# A helical minibinder against ribosome-binding factor A

Our target is ribosome-binding factor A, from an unclassified Candidatus Omnitrophota bacterium: MGRIDRVNQEVKKEVSRVIFQELSDPRLSLVTITSVDVSRDLRNAKIKFSVLGEEKQIQAAQNALNSARGLIRKFVGKNVRMRYTPEINFEYDQSLASSARIDQTLQEIDDERQEDHSGNKEE

Our starting binder has 63 residues: HPTLEEVKAAVMARVSSPEGRKMVERIFEKFRKYFRRKKLSKVSPEILAHILQNVENLVPLDQ

Here is the predicted structure of the unmutated complex.
Amino acid sequence: MGRIDRVNQEVKKEVSRVIFQELSDPRLSLVTITSVDVSRDLRNAKIKFSVLGEEKQIQAAQNALNSARGLIRKFVGKNVRMRYTPEINFEYDQSLASSARIDQTLQEIDDERQEDHSGNKEE
Amino acid sequence: HPTLEEVKAAVMARVSSPEGRKMVERIFEKFRKYFRRKKLSKVSPEILAHILQNVENLVPLDQ
Repeated sequence: MGRIDRVNQEVKKEVSRVIFQELSDPRLSLVTITSVDVSRDLRNAKIKFSVLGEEKQIQAAQNALNSARGLIRKFVGKNVRMRYTPEINFEYDQSLASSARIDQTLQEIDDERQEDHSGNKEE
Repeated sequence: HPTLEEVKAAVMARVSSPEGRKMVERIFEKFRKYFRRKKLSKVSPEILAHILQNVENLVPLDQ
């Protein structure tokens, strides 16, 4: 794995951790980081995200990420070993979305306490 | 889009430690809340993709 590939992976993991563990903004609760592309000079990072929901949820997530950009960058600089902490820009990524979304289906999947495997026997 | 078996495999590679188990449980609880709120009956390919990506992003492999 090349140096820039390692940086991309480490930034992706740290940004994901910060959103999941350090931020309490409900607009971010279903956000998923899909890719990180840090420039070769380490000065800029394009971070792509997806979120479950419709346009309203997408825009809310975009706005929340933009508002938290400075705080997220601070955590990245603290916890990822790099010569420069890149400026961070968030861009919506539709790669996880499906055109055959099941938003019209109204049944609920029961959740049960999980053993160590997450397979959930109701799936 | 990932299959249910791929998600199960990724989870099972990460749950030897208490920390891995706790994080996996937290990830799944967020998606279960979404299922209940939307009254979904099945896990869609999109939702499986979100779950897998979060597991890979947030939970280190057992080692």

The binder's second and third helices cover a site running from Ser16 and Phe20 on a target helix, across Leu30 and the strand bearing Thr32, to Leu52 and Leu96. Every complex here is a model, and every outcome is computed rather than measured. We compare each design with the incumbent, the best so far, and mutations are always in the binder.

## The two helices over the site

We begin with Arg36 to Lys, at a helix 2 position with no lasting target contact. The mutation is predicted to be tolerated. The binder repositions, but lysine finds no partner either, and we keep the incumbent.

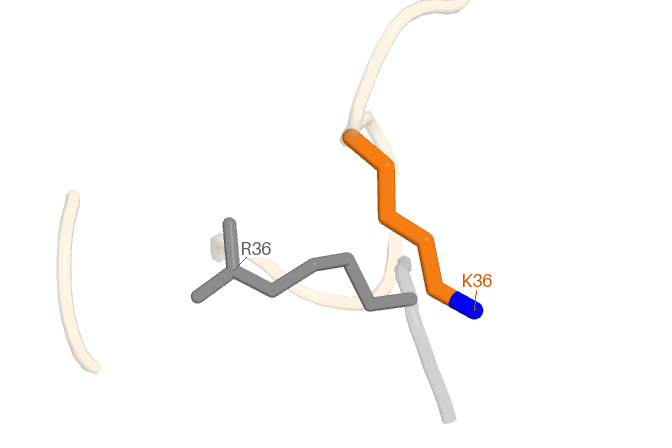
Arg36 to Lys, with no target residue near enough to draw; close-ups show old side chains in gray, new ones in orange and target residues in blue. The close-ups each come from a single predicted structure, whose polar contacts are dashed; the description keeps to bonds found in a majority of the models.

Next is Glu56 to Asn in helix 3, where the glutamate only grazes the target's Lys13. This is predicted to be severely damaging. No reliable placement of the binder emerges, and so faint a contact does not explain why.

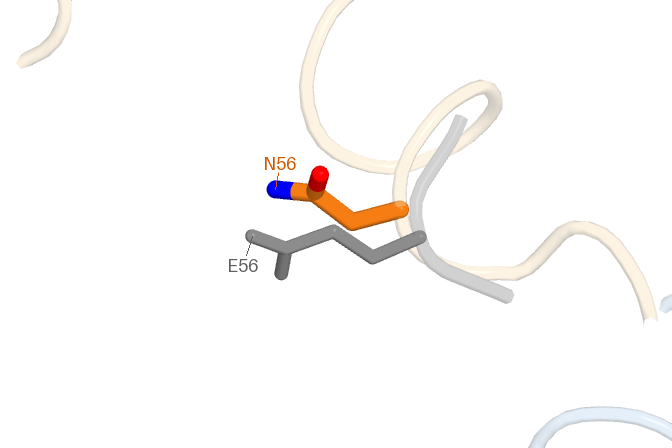
Glu56 to Asn, with no target residue close enough to show.

Now we combine Glu25 to Pro, Tyr34 to Leu and Lys38 to His in helix 2. Only the tyrosine was engaged, against the target's Leu30 and Leu52. The design comes out level in the prediction. Leu34 retains just Leu30, His38 brushes the target's Asp111, and the binder shifts to meet target Lys12, Lys13 and Arg17. Gains may offset losses.

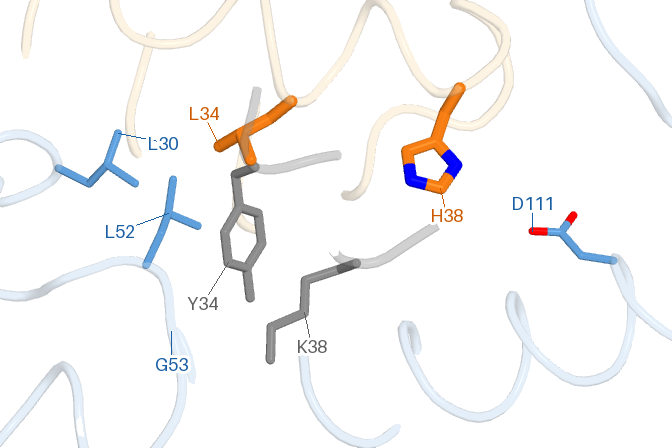
Tyr34 to Leu and Lys38 to His, with target Leu30, Leu52, Gly53 and Asp111.

Ile27, also in helix 2, rests against the target's Phe20. Mutating Ile27 to Phe gives a design that is far inferior by the score. The model cannot settle on a complex, perhaps because a second ring is too bulky here.

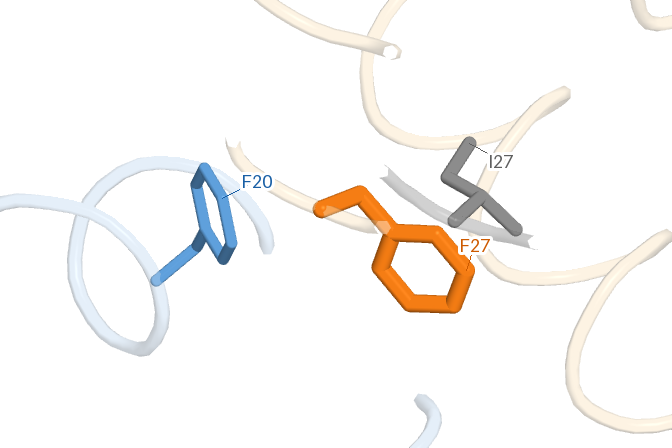
Ile27 to Phe, beside target Phe20.

Consider Val24 to Thr, Phe31 to Gln and Ile47 to Leu together. Val24 had no regular partner, Phe31 covered the target's Leu30 and Leu52, and Ile47 met Leu52. The design is predicted to bind much worse, and its placement is uncertain. A polar amide facing two leucines is my suspect, though no mutation is isolated.

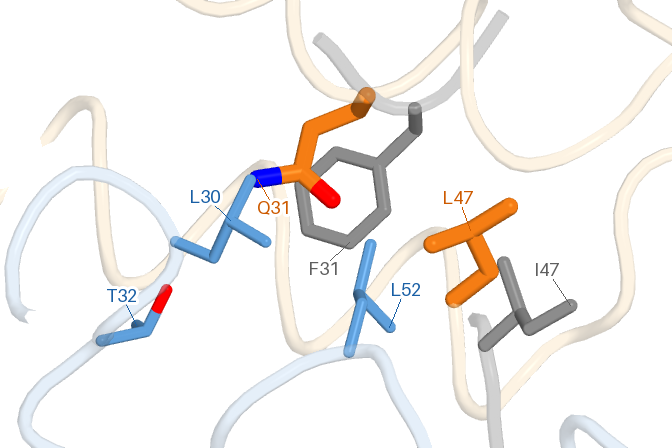
Phe31 to Gln and Ile47 to Leu, with target Leu30, Thr32 and Leu52.

What about Asn54 to Ser? This helix 3 asparagine hydrogen-bonds to the target's Thr32. The design falls far behind in the prediction. The binder moves and serine scarcely reaches Thr32, suggesting that the position needs a longer side chain.

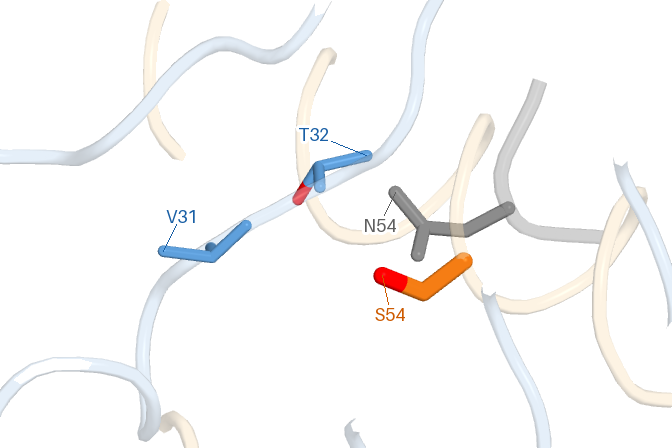
Asn54 to Ser, near target Val31 and Thr32.

Back in helix 2, Lys30 to Ser replaces a chain lying against the target's Phe20. This is predicted to be damaging. In the shifted complex, serine only skims target Phe20, Ser29 and Leu30, probably lacking the length to cover the ring.

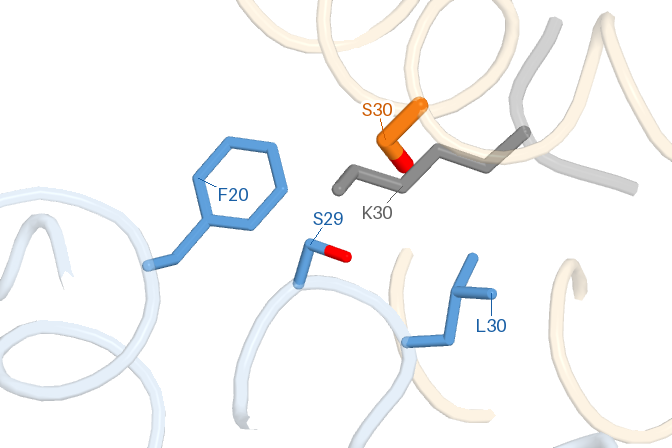
Lys30 to Ser, with target Phe20, Ser29 and Leu30.

Take Arg21 to Met, Ser41 to Asn and His50 to Asp. The first two positions held no target contact, while His50 in helix 3 hydrogen-bonded to the target's Thr32 and nestled among Ser50, Val51, Leu52 and Leu96. The result is far inferior by the score, with no dependable complex. Burying a carboxylate in that largely nonpolar spot is the likeliest cause, although the other mutations could contribute.

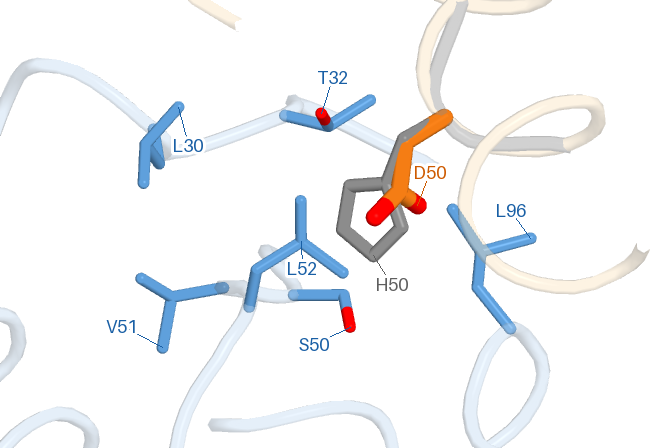
His50 to Asp, overlaid on the earlier complex, with target Leu30, Thr32, Ser50, Val51, Leu52 and Leu96.

## Around the target's Leu52 and Leu96

Here we make Tyr34 to Arg, Ser41 to Pro and Ala49 to Met. Tyr34 lay on the target's Leu30 and Leu52, Ser41 sat unengaged in a loop, and Ala49 met the target's Leu96. The set is predicted to be tolerated. The binder shifts, Pro41 stays free and Met49 only brushes Leu96. Arg34 meets both of the tyrosine's partners, so its aliphatic stem may stand in for the ring.

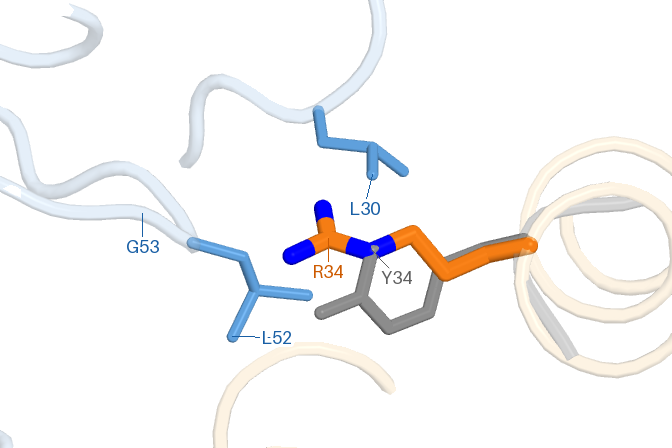
Tyr34 to Arg, with target Leu30, Leu52 and Gly53.

Glu46 to Arg reverses a helix 3 charge that sat against the target's Leu52 and Ala97. The mutation is predicted to be strongly advantageous, and this design becomes the incumbent. Arg46 hydrogen-bonds to the backbone of target Gly53, and the binder resettles with its Leu48 against target Leu106. Arginine can donate to backbone carbonyls as glutamate cannot, though the new seating may matter more than any single bond.

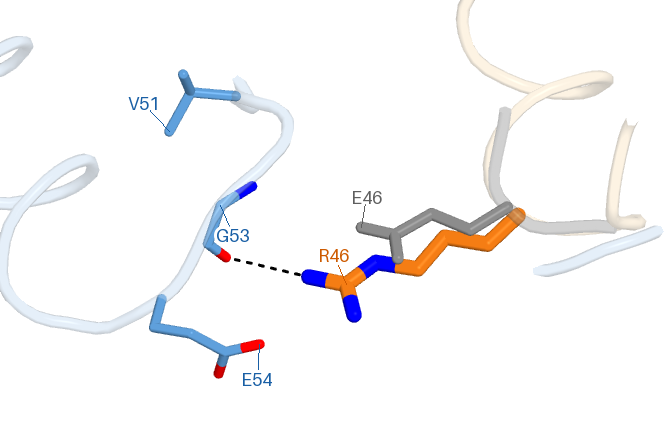
Glu46 to Arg, with target Val51, Gly53 and Glu54.

With Arg46 in place, we try Val7 to Gln in helix 1, where valine lightly touches the target's Ile109. The score is about the same. Glutamine holds no contact, the binder moves, and Arg46 loses its bond to Gly53, which suggests that bond is dispensable.

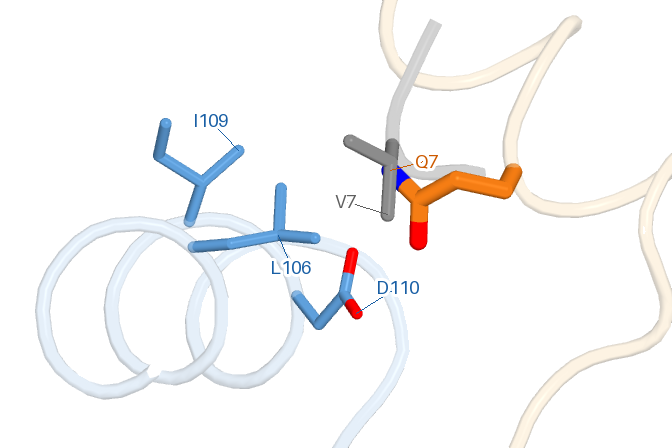
Val7 to Gln, with target Leu106, Ile109 and Asp110.

## Between the target's Phe20 and Thr32

Now come Lys30 to Arg, Lys42 to Tyr and Asn54 to Met. Lys30 lay against the target's Phe20, Lys42 sat in a loop near the like-charged target Arg113, and Asn54 bonded to target Thr32. The design comes out ahead in the prediction and takes over as incumbent.

Arg30 still covers Phe20 and adds hydrogen bonds to the backbone of target Phe20 and Ser29. Met54 spans Phe20 and Thr32, bonding to the latter through its own backbone. Tyr42 has no lasting partner but removes a possible repulsion. Meanwhile, the binder's His50 trades its Thr32 bond for one to the target's Leu30 backbone and leaves Leu96, Asn57 gains a bond to Thr32, and Arg46 releases Gly53. Any of the three mutations could contribute to the gain.

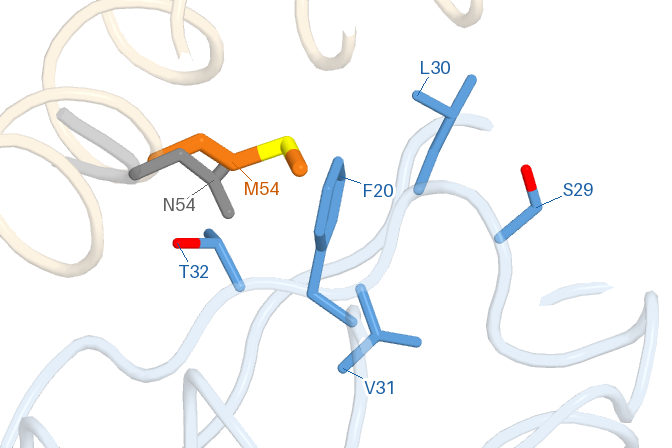
Asn54 to Met, with target Phe20, Ser29, Leu30, Val31 and Thr32.

Leu58 to Arg alters a helix 3 residue seated on the target's Ser16 and Phe20. The design is predicted to bind worse. Arginine keeps both contacts and even bonds to the Ser16 backbone, so the cost may lie in partly burying a charge near the target's Arg17.

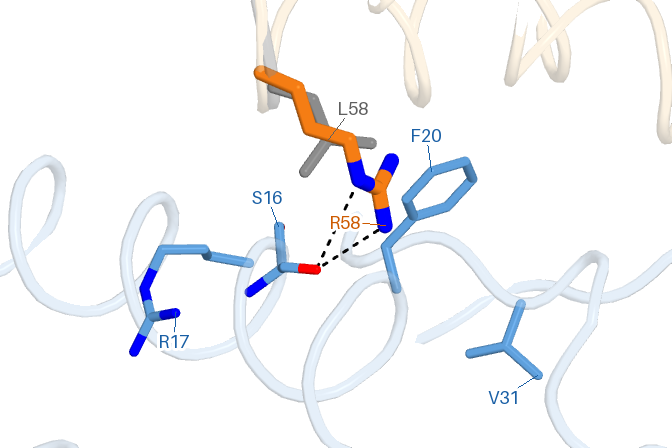
Leu58 to Arg, with target Ser16, Arg17, Phe20 and Val31.

Next door we have Asn57 to His. The asparagine hydrogen-bonds to the target's Ser16, Thr32 and Ile33 backbone. By the score, this design is far inferior. Histidine keeps the Ile33 bond and meets target Lys12, but the other bonds vanish and the binder's Met54 leaves Thr32. A new contact between Arg30 and target Ser29 does not compensate. The compact amide apparently fits a network that the ring disrupts.

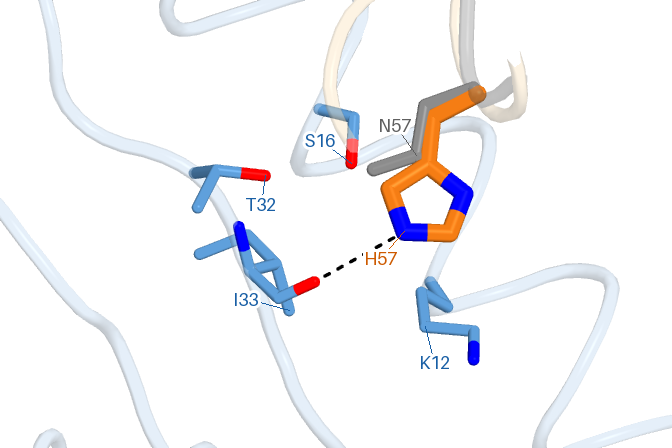
Asn57 to His, with target Lys12, Ser16, Thr32 and Ile33.

## The target helix from Arg101 to Arg113

We combine Pro2 to Tyr, Ile27 to Val and Leu48 to Ile. Pro2, near the binder's N-terminus, met the target's Leu106 and Ile109, while Ile27 met Phe20 and Leu48 met Leu106. The prediction is essentially unchanged. Val27 still reaches Phe20, but Tyr2 and Ile48 disengage, suggesting that their contacts count for little.

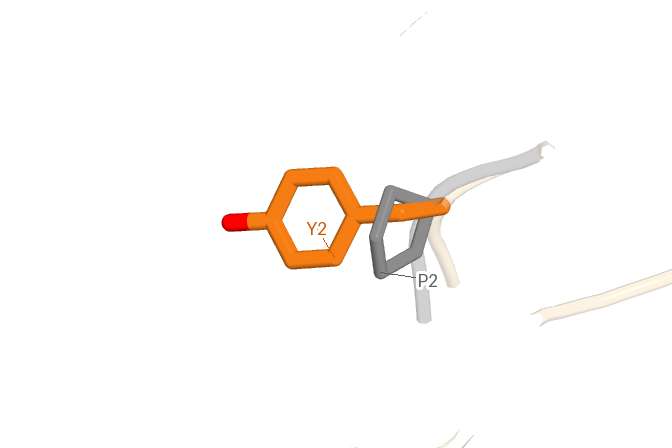
Pro2 to Tyr, with no target residue near enough to draw.

Glu56 to Tyr replaces a residue that now forms a salt bridge with the target's Arg101. This is predicted to be tolerated. The bridge goes, and the backbone of Tyr56 bonds to target Lys13. The charge seems optional in this incumbent, leaving the earlier asparagine result unexplained.

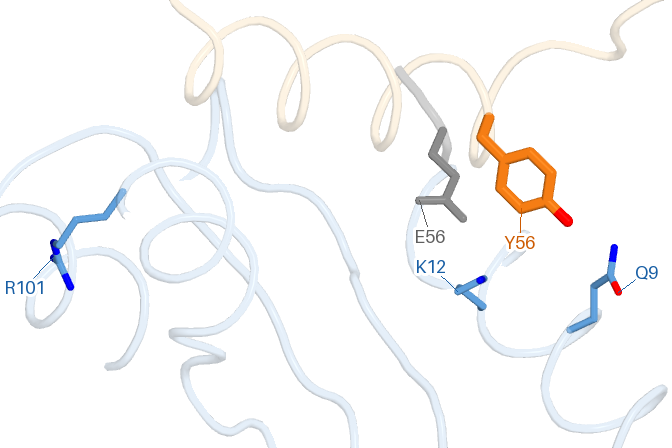
Glu56 to Tyr, with target Gln9, Lys12 and Arg101.

Pro2 to Val revisits the contact with the target's Leu106 and Ile109. The design comes out even in the prediction. Valine keeps only Ile109, while the binder's Leu48 picks up target Ile102, as one might expect of an adaptable edge.

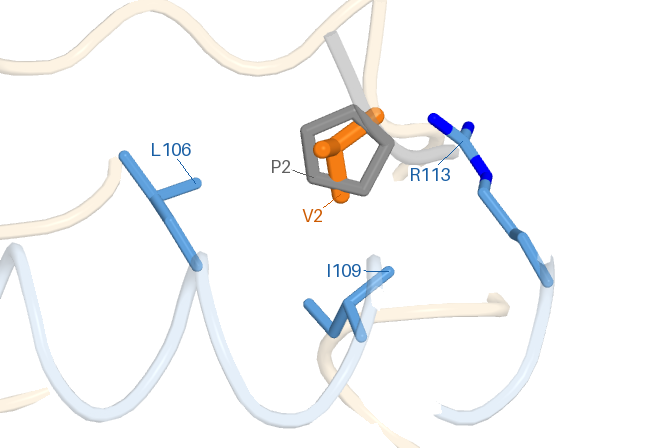
Pro2 to Val, with target Leu106, Ile109 and Arg113.

## What the target wants

The best design carries Glu46 to Arg, Lys30 to Arg, Lys42 to Tyr and Asn54 to Met. It is far superior to the start by the score, and its modeled interface is confident.

Its sequence is: HPTLEEVKAAVMARVSSPEGRKMVERIFERFRKYFRRKKLSYVSPRILAHILQMVENLVPLDQ

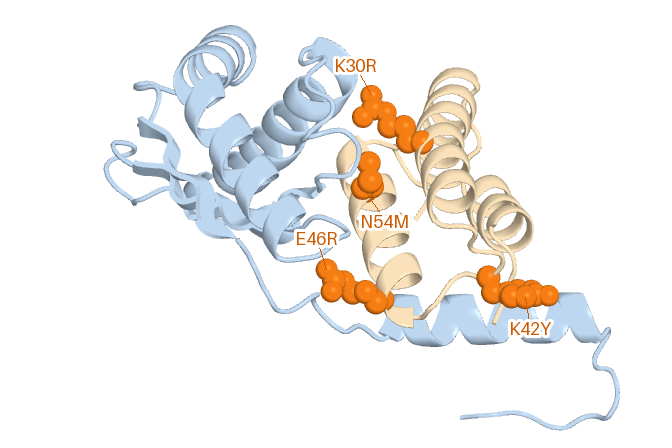
The final complex, with the target in pale blue, the binder in pale orange and mutated side chains as orange spheres.

The predictions favor close cover of the target's Phe20: a modest aliphatic residue at binder position 27, a long chain such as arginine at 30, and leucine at 58. At the target's Thr32 they favor Asn57 for hydrogen bonding and enough reach at 54, where methionine serves. Around the target's Leu30, Val51 and Leu52, they support keeping Phe31 and His50, though both were mutated only in combinations. Arginine at 46 gives the largest predicted gain, and in the final model it bonds to the target's Val51 backbone and rests on Leu96. Binder positions 2, 7, 34 and 36 look permissive.

The predictions argue against serine at 30 or 54, phenylalanine at 27, asparagine at 56, histidine at 57 and arginine at 58, and more tentatively against glutamine at 31 or aspartate at 50.